Designing a helical binder for a TetR family regulator

The site on this TetR family transcriptional regulator from Gammaproteobacteria poses a mixed chemical problem. Its helices present leucines and isoleucines beside arginines and exposed backbone. A binder has to cover the oily groups without stranding the polar ones, which give up their water when a partner arrives.

The target sequence: MTTQSQESRRIVASLAHRVGPNADSARIAQALATTLQDMDAALAPIIGNQGVVALYRRSLHLCTARHPQFAATCASVPASMDVLALGSVLVEQSDADALLFSEVMLTIFYELLTTLIGPSLTARLLRDVWGPSLSDTPSQEISP

The starting binder, a 64-residue minibinder: SSRRERVEALMRRNIRKIMRYLSRLAGGGLSPRERRRIRRKLQELFEENEEIFVELLEELEAAQ

The predicted pose of the binder on its target:
Amino acid sequence: MTTQSQESRRIVASLAHRVGPNADSARIAQALATTLQDMDAALAPIIGNQGVVALYRRSLHLCTARHPQFAATCASVPASMDVLALGSVLVEQSDADALLFSEVMLTIFYELLTTLIGPSLTARLLRDVWGPSLSDTPSQEISP
Amino acid sequence: SSRRERVEALMRRNIRKIMRYLSRLAGGGLSPRERRRIRRKLQELFEENEEIFVELLEELEAAQ
Repeated sequence: MTTQSQESRRIVASLAHRVGPNADSARIAQALATTLQDMDAALAPIIGNQGVVALYRRSLHLCTARHPQFAATCASVPASMDVLALGSVLVEQSDADALLFSEVMLTIFYELLTTLIGPSLTARLLRDVWGPSLSDTPSQEISP
Repeated sequence: SSRRERVEALMRRNIRKIMRYLSRLAGGGLSPRERRRIRRKLQELFEENEEIFVELLEELEAAQ
């Protein structure tokens, strides 16, 4: 039993909650976009916008390496963290493939962050992303 | 031990500092001068930490 397996199950459950029952690929794309936006809001004050983009870019790369069936999908997504472009790619997929891609992407993103900063900091930073109501109230950015 | 391990430790310490400073700003009881000082420290930590994080990710990618 590993802590990463338990966290992967929580990530999957959180996405499933956002997506709801009987979701089509368009709803799945919107749920992933919302989750990525929440993660950006939580992480950007800590690792910066460039840090989040780098993490996103690496997650896309590893998604292809671990799941070659998503190579075309990942190649179609811009290297920038453009949630609208990502959504446009996902709506062309089957509902099952859109969901699996979203789960894999979020799992890899979480694993990369955990590798770099450790599980305790990762869980603390993303707590509000997976919170009790799946709040869409992002953390405020700090002005200089 | 390795340079990468030392840089990772620095990044984690910086993240903990950033989180503590953000928590202090969110709380009450700070004077305007104290808030400005904390914001300046946050800006310095943020700029350093963003650079370190991006470099560590690139090193991880190159090593694989």

All structures and outcomes here are predictions from modeled complexes, not measurements. The binder meets the target with two helices, and every mutation is in the binder. Each mutant is made from the running best and compared with it, beginning with the starting design.

How does the design respond to R16Q in helix 1 together with E50I in helix 2?

Result: The mutant ranks lower, and its placement on the target is uncertain. Binder R16 only grazes target L121, but E50 lies against target I47, G48 and Q50 and hydrogen bonds to the backbone of target N49 and Q50. An isoleucine side chain cannot form such bonds, which makes E50I the likelier cause.

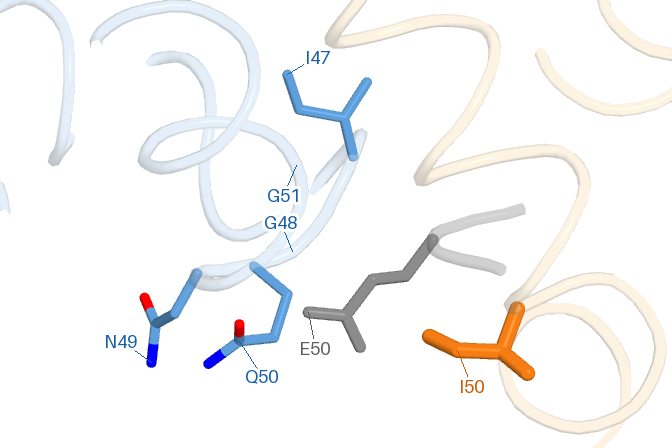
E50I, overlaid on the earlier design's pose near target I47 to G51, with the old side chain gray, the new one orange and target residues blue. These views use one predicted model apiece and draw its polar contacts as dashes; the text goes by what most predictions agree on, which may be fewer bonds.

What if E50I is paired with E61D, farther along helix 2?

Result: This pair is also predicted to be harmful, and no reliable complex emerges. Aspartate keeps the charge of binder E61, which rests against target R58, but shortens its reach. The loss of the polar group at binder position 50 is again a plausible explanation.

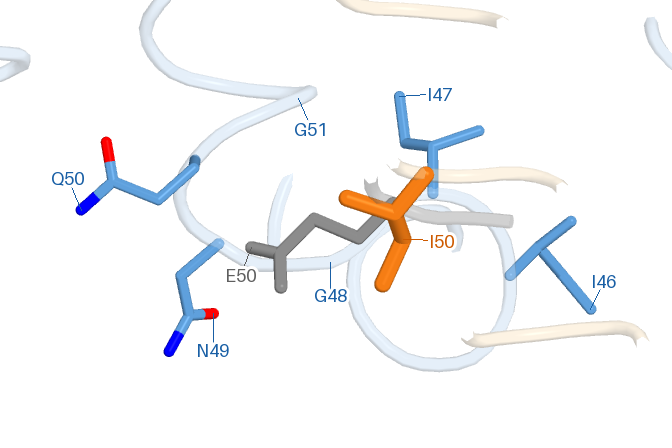
E50I beside target I46 to G51.

What follows from R12M in helix 1 and R39F in helix 2?

Result: The design ranks lower, without a dependable pose. Binder R12 lies across target I117 and L121 and hydrogen bonds to the backbone of target L116. Methionine could imitate its hydrocarbon stem but not its charged tip. Binder R39 has no lasting target contact, so any part it plays is unexplained.

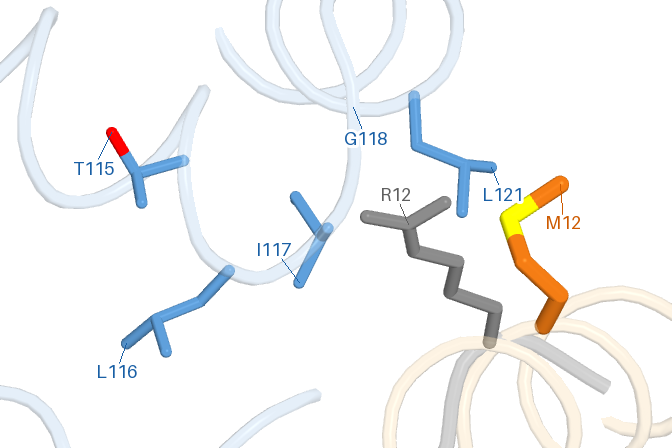
R12M, overlaid on the earlier pose near target L116, I117 and L121.

How do E50M and V54G, a turn apart in helix 2, fare?

Result: Together they are predicted to be harmful, leaving the binding mode unresolved. Methionine is flexible but cannot replace the hydrogen bonds of the glutamate. Glycine removes the side chain with which binder V54 touches target Q50, and it tends to destabilize helices. Either could matter.

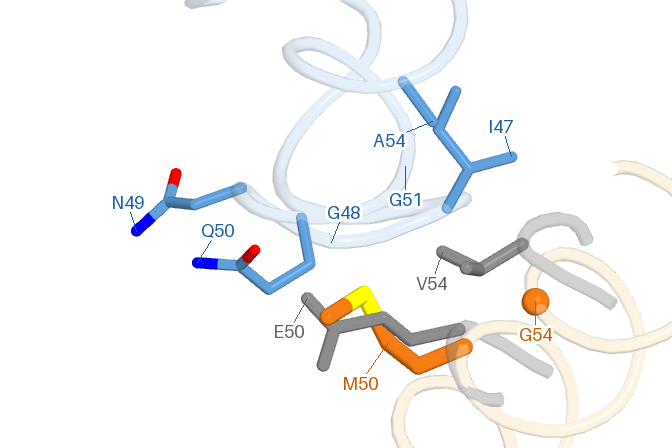
E50M and V54G, overlaid on the earlier pose near target G48, N49, Q50 and A54.

What about E50Y, with Q64D at the binder's tail?

Result: The mutant ranks lower and cannot be placed with confidence. Tyrosine has a hydroxyl, but on a bulky ring that probably cannot put it where the carboxylate sits. Binder Q64 hydrogen bonds to target R58, and aspartate should suit that partner, so suspicion falls more on E50Y.

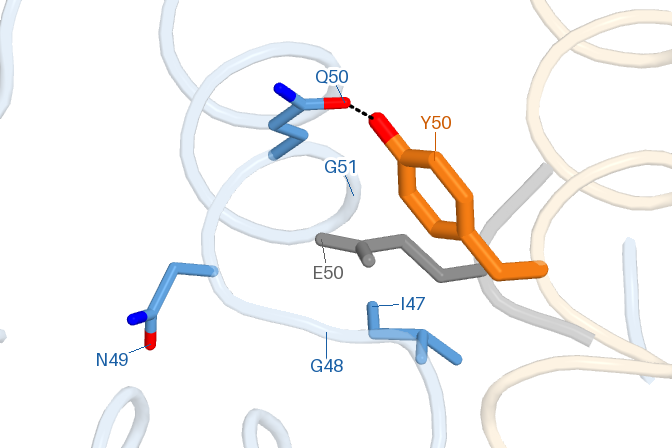
E50Y beside target I47 to G51.

What happens when R12M is combined with L57Q in helix 2?

Result: The combination is predicted to be harmful, with no trustworthy pose. Binder L57 nestles among target A54, L55, R58 and L116, a largely nonpolar setting where a glutamine amide may lack partners. Binder R12 loses its charged tip too, so the effects cannot be separated.

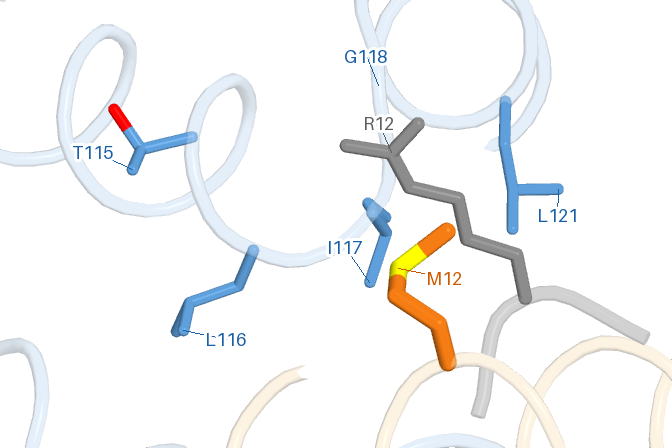
R12M beside target L116, I117 and L121.

How does the binder take R39H and E61R, both in helix 2?

Result: It ranks lower, and its position is unsettled. Binder R39 is away from the interface, while E61 touches target R58. Reversing that charge could bring positive groups together, so repulsion is a reasonable inference.

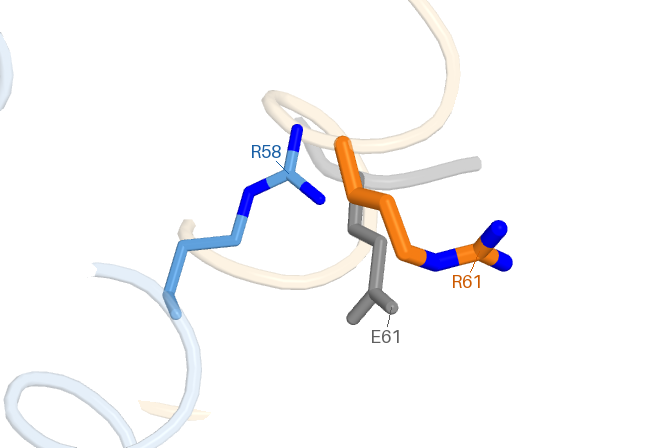
E61R beside target R58.

What is the effect of L56M and L60F, late in helix 2?

Result: The prediction is that they are harmful, and the complex is poorly defined. Binder L56 brushes target L116, and binder L60 brushes target R58 and L112. Phenylalanine may be too bulky for this edge, though such light contacts offer little explanation.

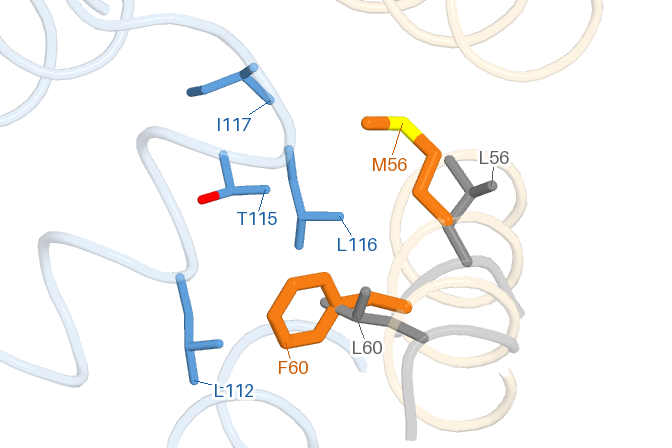
L60F and L56M near target L112, T115, L116 and I117.

Where do M11V and L22I in helix 1, plus V54S in helix 2, leave the design?

Result: It ranks lower, with no clear docking position. Binder M11 reaches target L116 and I117, which the shorter valine may struggle to do. Serine offers target Q50 less surface than binder V54 does. Binder L22 only skims target P45 and I46. Lost nonpolar contact may be the common thread.

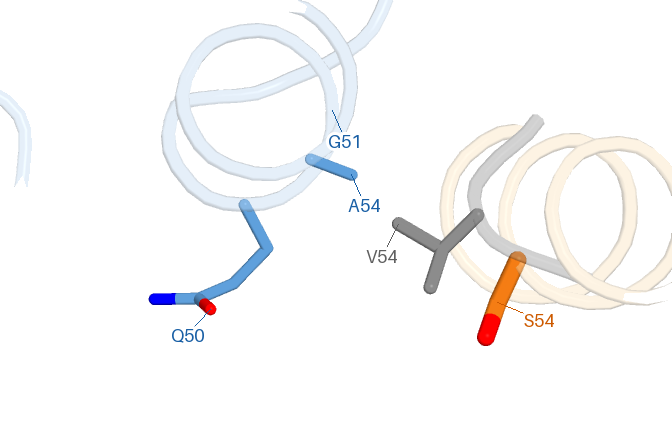
V54S, overlaid on the earlier pose near target Q50, G51 and A54.

How do M11A, I18V and E50F perform together?

Result: They are predicted to be harmful, and the pose is again unreliable. The helix 1 mutations trim side chains that cover target L116 and I117 (binder M11) and target I46 (binder I18). Phenylalanine removes the hydrogen-bonding group at binder position 50. Any of the three could contribute.

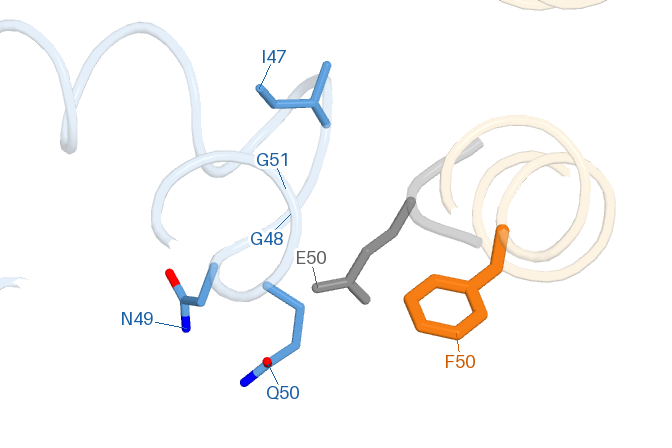
E50F, overlaid on the earlier pose near target I47 to G51.

What comes of L25G in helix 1 with L56I in helix 2?

Result: The mutant ranks lower, and no convincing complex forms in the model. Binder L25 has no persistent target contact and L56 only brushes target L116, so the contacts do not explain this. Glycine and the β-branched isoleucine may support the helices less well than leucine.

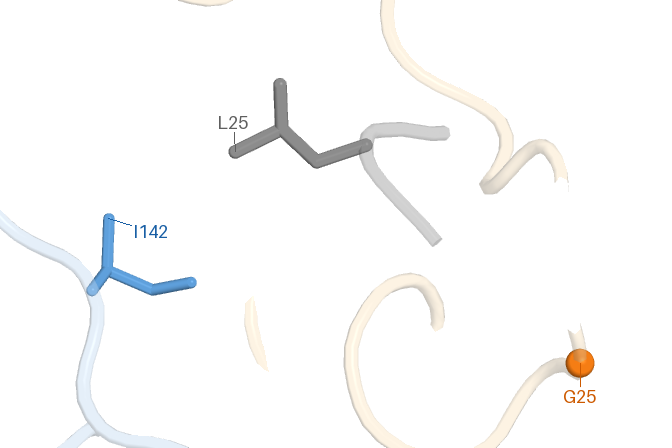
L25G, overlaid on the earlier pose, with target I142.

What do L22K in helix 1 and F46V in helix 2 do?

Result: The mutant ranks far higher and becomes the running best. Binder F46 lies on target P45 and G48, whereas the smaller V46 lies on target P45 and I46. Binder K22 skims target P45 and I46, much as the leucine does. Valine may fit this turn of the target more closely, although neither mutation is tested alone. The hydrogen bond from binder R12 to the target L116 backbone disappears, so a high rank does not require it.

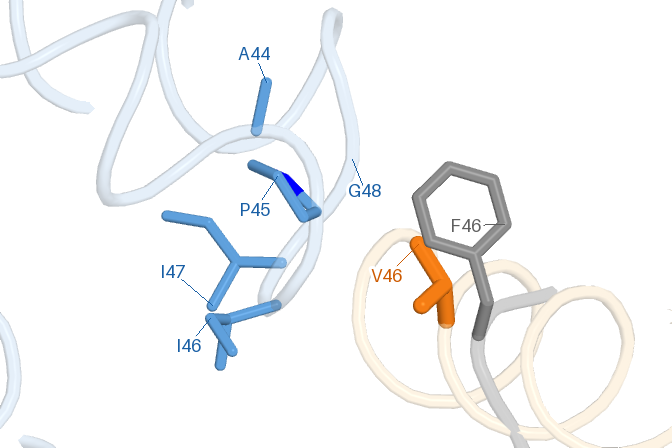
F46V beside target A44 to G48.

With K22 and V46 carried forward, how do E8M in helix 1 and E50L and L60I in helix 2 fare?

Result: They are predicted to be very harmful. Binder M8 and I60 both gain firmer contact with target L116, and binder E61 forms a salt bridge with target R58. However, binder L50 only rests on target Q50, without the glutamate's hydrogen bonds or its contacts with target I47 and G48. Binder M19 also leaves target R124, and binder V54 leaves target Q50. The gains apparently cannot offset these losses.

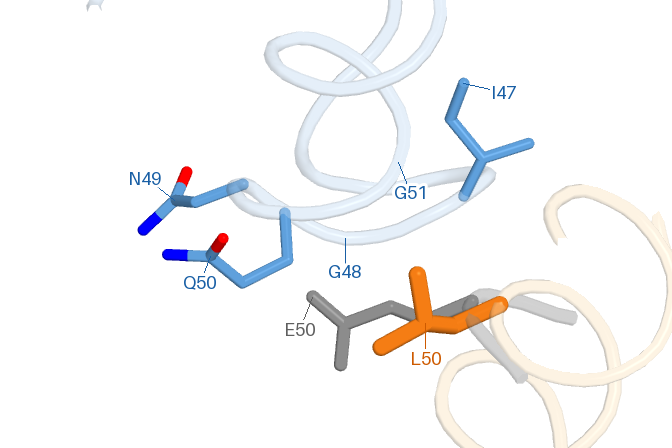
E50L beside target I47 to G51.

What is the outcome of I18L, K22V and E61D?

Result: The design ranks far lower. Binder L18 still touches target I46, V22 loses the lysine's faint contact with target P45 and I46, and D61 gains a salt bridge with target R58. These contacts do not account for so large a drop, but they show that a new salt bridge does not guarantee a higher rank.

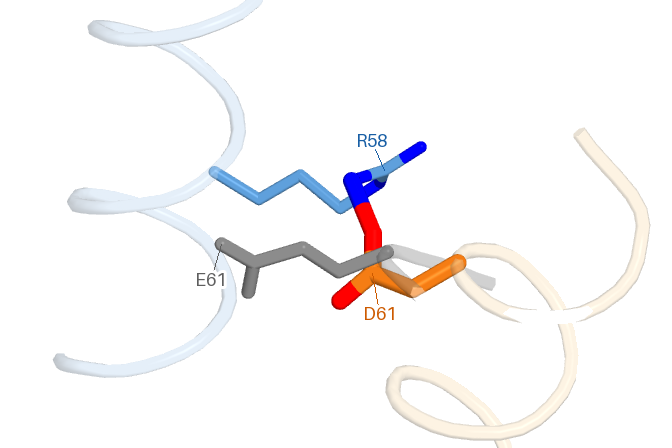
E61D beside target R58.

How do V46W and L57Q, both in helix 2, compare with the running best?

Result: They rank far below it, and the pose becomes uncertain. Tryptophan puts a large ring system where binder V46 meets target P45 and I46, and glutamine again puts an amide near target L55 and L116. Crowding at position 46 would fit the higher rank of the valine design over the phenylalanine one, but L57Q may be responsible as well.

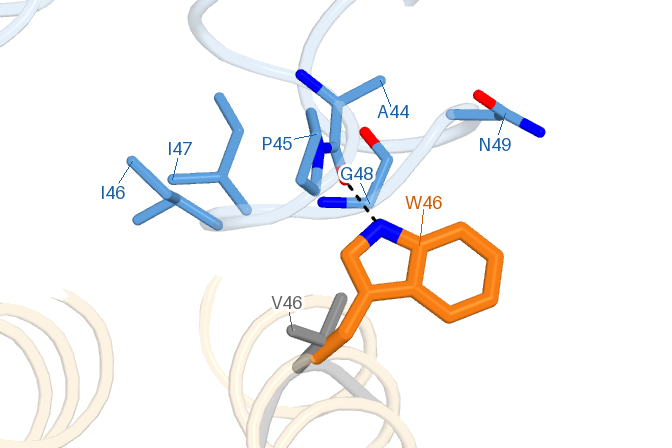
V46W beside target A44 to N49.

What happens with E50L and Q64M?

Result: This pair is predicted to be strongly harmful. Binder L50 again keeps only its contact with target Q50, and binder V54 again loses that residue. Binder M64 leans on target R58 but cannot keep the glutamine's hydrogen bond. The repeated pattern suggests that E50 also helps seat its part of helix 2.

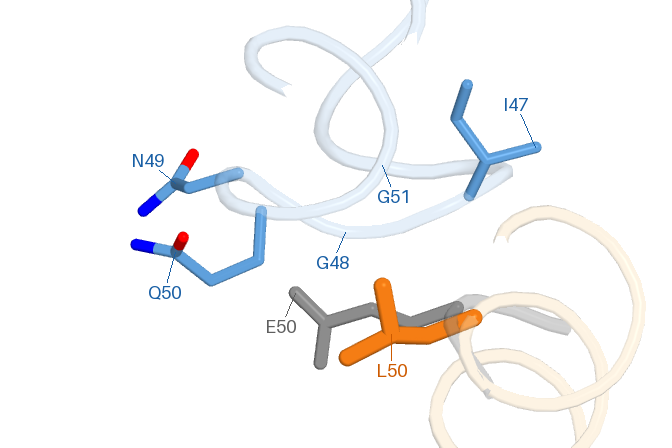
E50L with target I47, G48, N49 and Q50.

What about E8K in helix 1 together with L60A in helix 2?

Result: The pair is predicted to be helpful, and this mutant is the new running best. Binder E8 hardly reaches target L116, while K8 lies against it and hydrogen bonds to the backbone of target T115. Lysine can donate to a carbonyl, which glutamate normally cannot. Binder A60 trades the leucine's light contacts for a hydrogen bond from its own backbone to target R58, perhaps because alanine leaves more room. Elsewhere, binder E50 adds a backbone-to-backbone hydrogen bond with target I47 and binder Q64 settles against target R58, while binder M11 loses target I117.

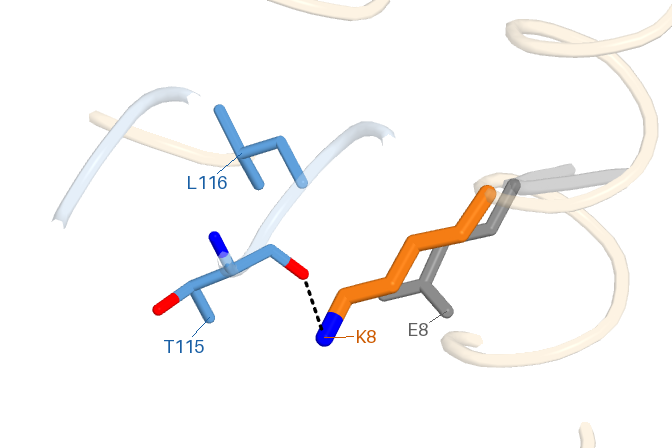
E8K beside target T115 and L116.

With K8 and A60 also retained, what do M11L, M19L and Q64D do?

Result: The mutant ranks higher and takes over as the running best. In helix 1, binder L11 contacts target I117 in place of L116, and L19 covers target L125 as well as R124. At the tail, binder D64 forms a salt bridge with target R58 and a hydrogen bond with target H61. Closer nonpolar fit and charge pairing could both contribute. Q64D also appears in the lower-ranked E50Y mutant, so its value may depend on the rest of the interface.

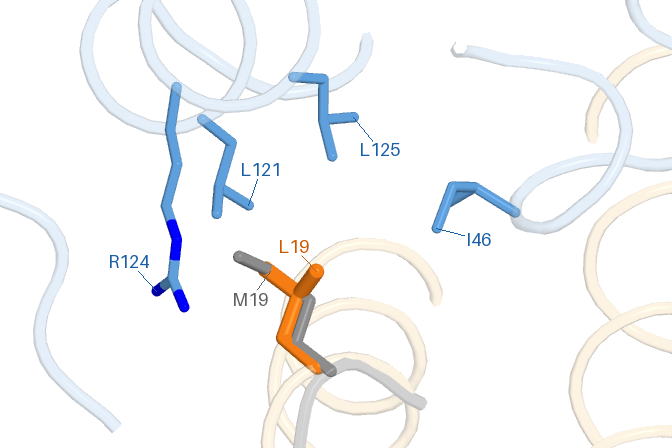
M19L near target I46, L121, R124 and L125.

On that background, how do K8Q and I15L in helix 1 fare?

Result: They rank lower, so the running best stands. Binder Q8 keeps the hydrogen bond to the target T115 backbone but no longer lies on target L116. Binder L15 keeps target I46, I117 and L121 but loses L125. Binder E50 gains contact with target I47, while binder N49 loses its hydrogen bond to the target I46 backbone. Even conservative mutations seem able to loosen this fit.

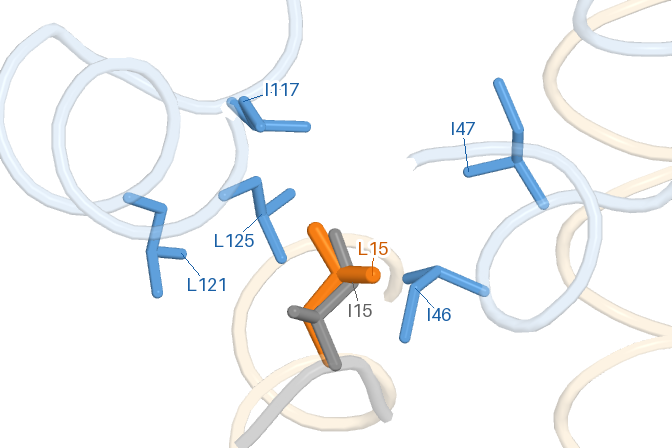
I15L among target I46, I47, I117, L121 and L125.

The overall best design carries E8K, M11L, M19L, L22K, F46V, L60A and Q64D. It ranks far higher than the start, and its interface is predicted with confidence.

Its sequence: SSRRERVKALLRRNIRKILRYKSRLAGGGLSPRERRRIRRKLQELVEENEEIFVELLEEAEAAD

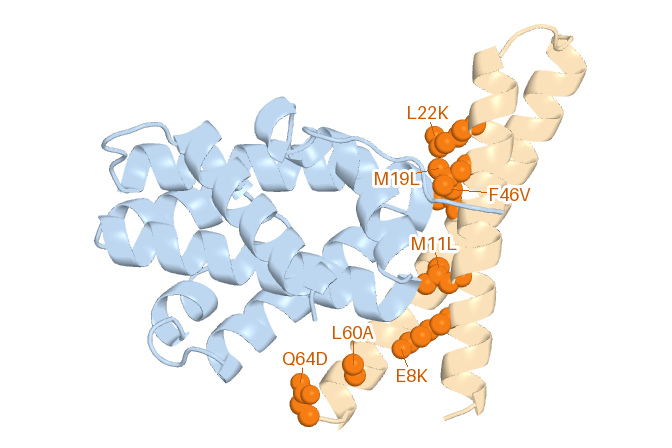
The final complex, with the target pale blue, the binder pale orange and side chains that differ from the start as orange spheres.

For this target, the predictions favor a nonpolar center with specific polar contacts around it, though all the evidence comes from combined mutations. Binder L11, I15, I18 and L19, with the stems of R12 and R16, cover target I46, I117, L121 and L125. Binder F53, which is never mutated, and L57 cover target L55 and L116, and binder V54 rests on target Q50.

Among the polar contacts, the predictions most consistently favor glutamate at binder position 50, bonded to the backbone of target N49 and Q50, with binder N49 bonded to the backbone of target I46. They also favor lysine at binder position 8 beside target T115 and L116, and acids at binder positions 61 and 64, which in the final design pair with target R57 and R58 respectively. Compact side chains are preferred at binder positions 46 and 60, and the best design keeps lysine at 22.

The predictions argue against nonpolar or aromatic replacements for binder E50, large rings at 46 or 60, glutamine at 57, a positive charge at 61, glycine within the helices, and trimming the side chains at 11, 18 and 54.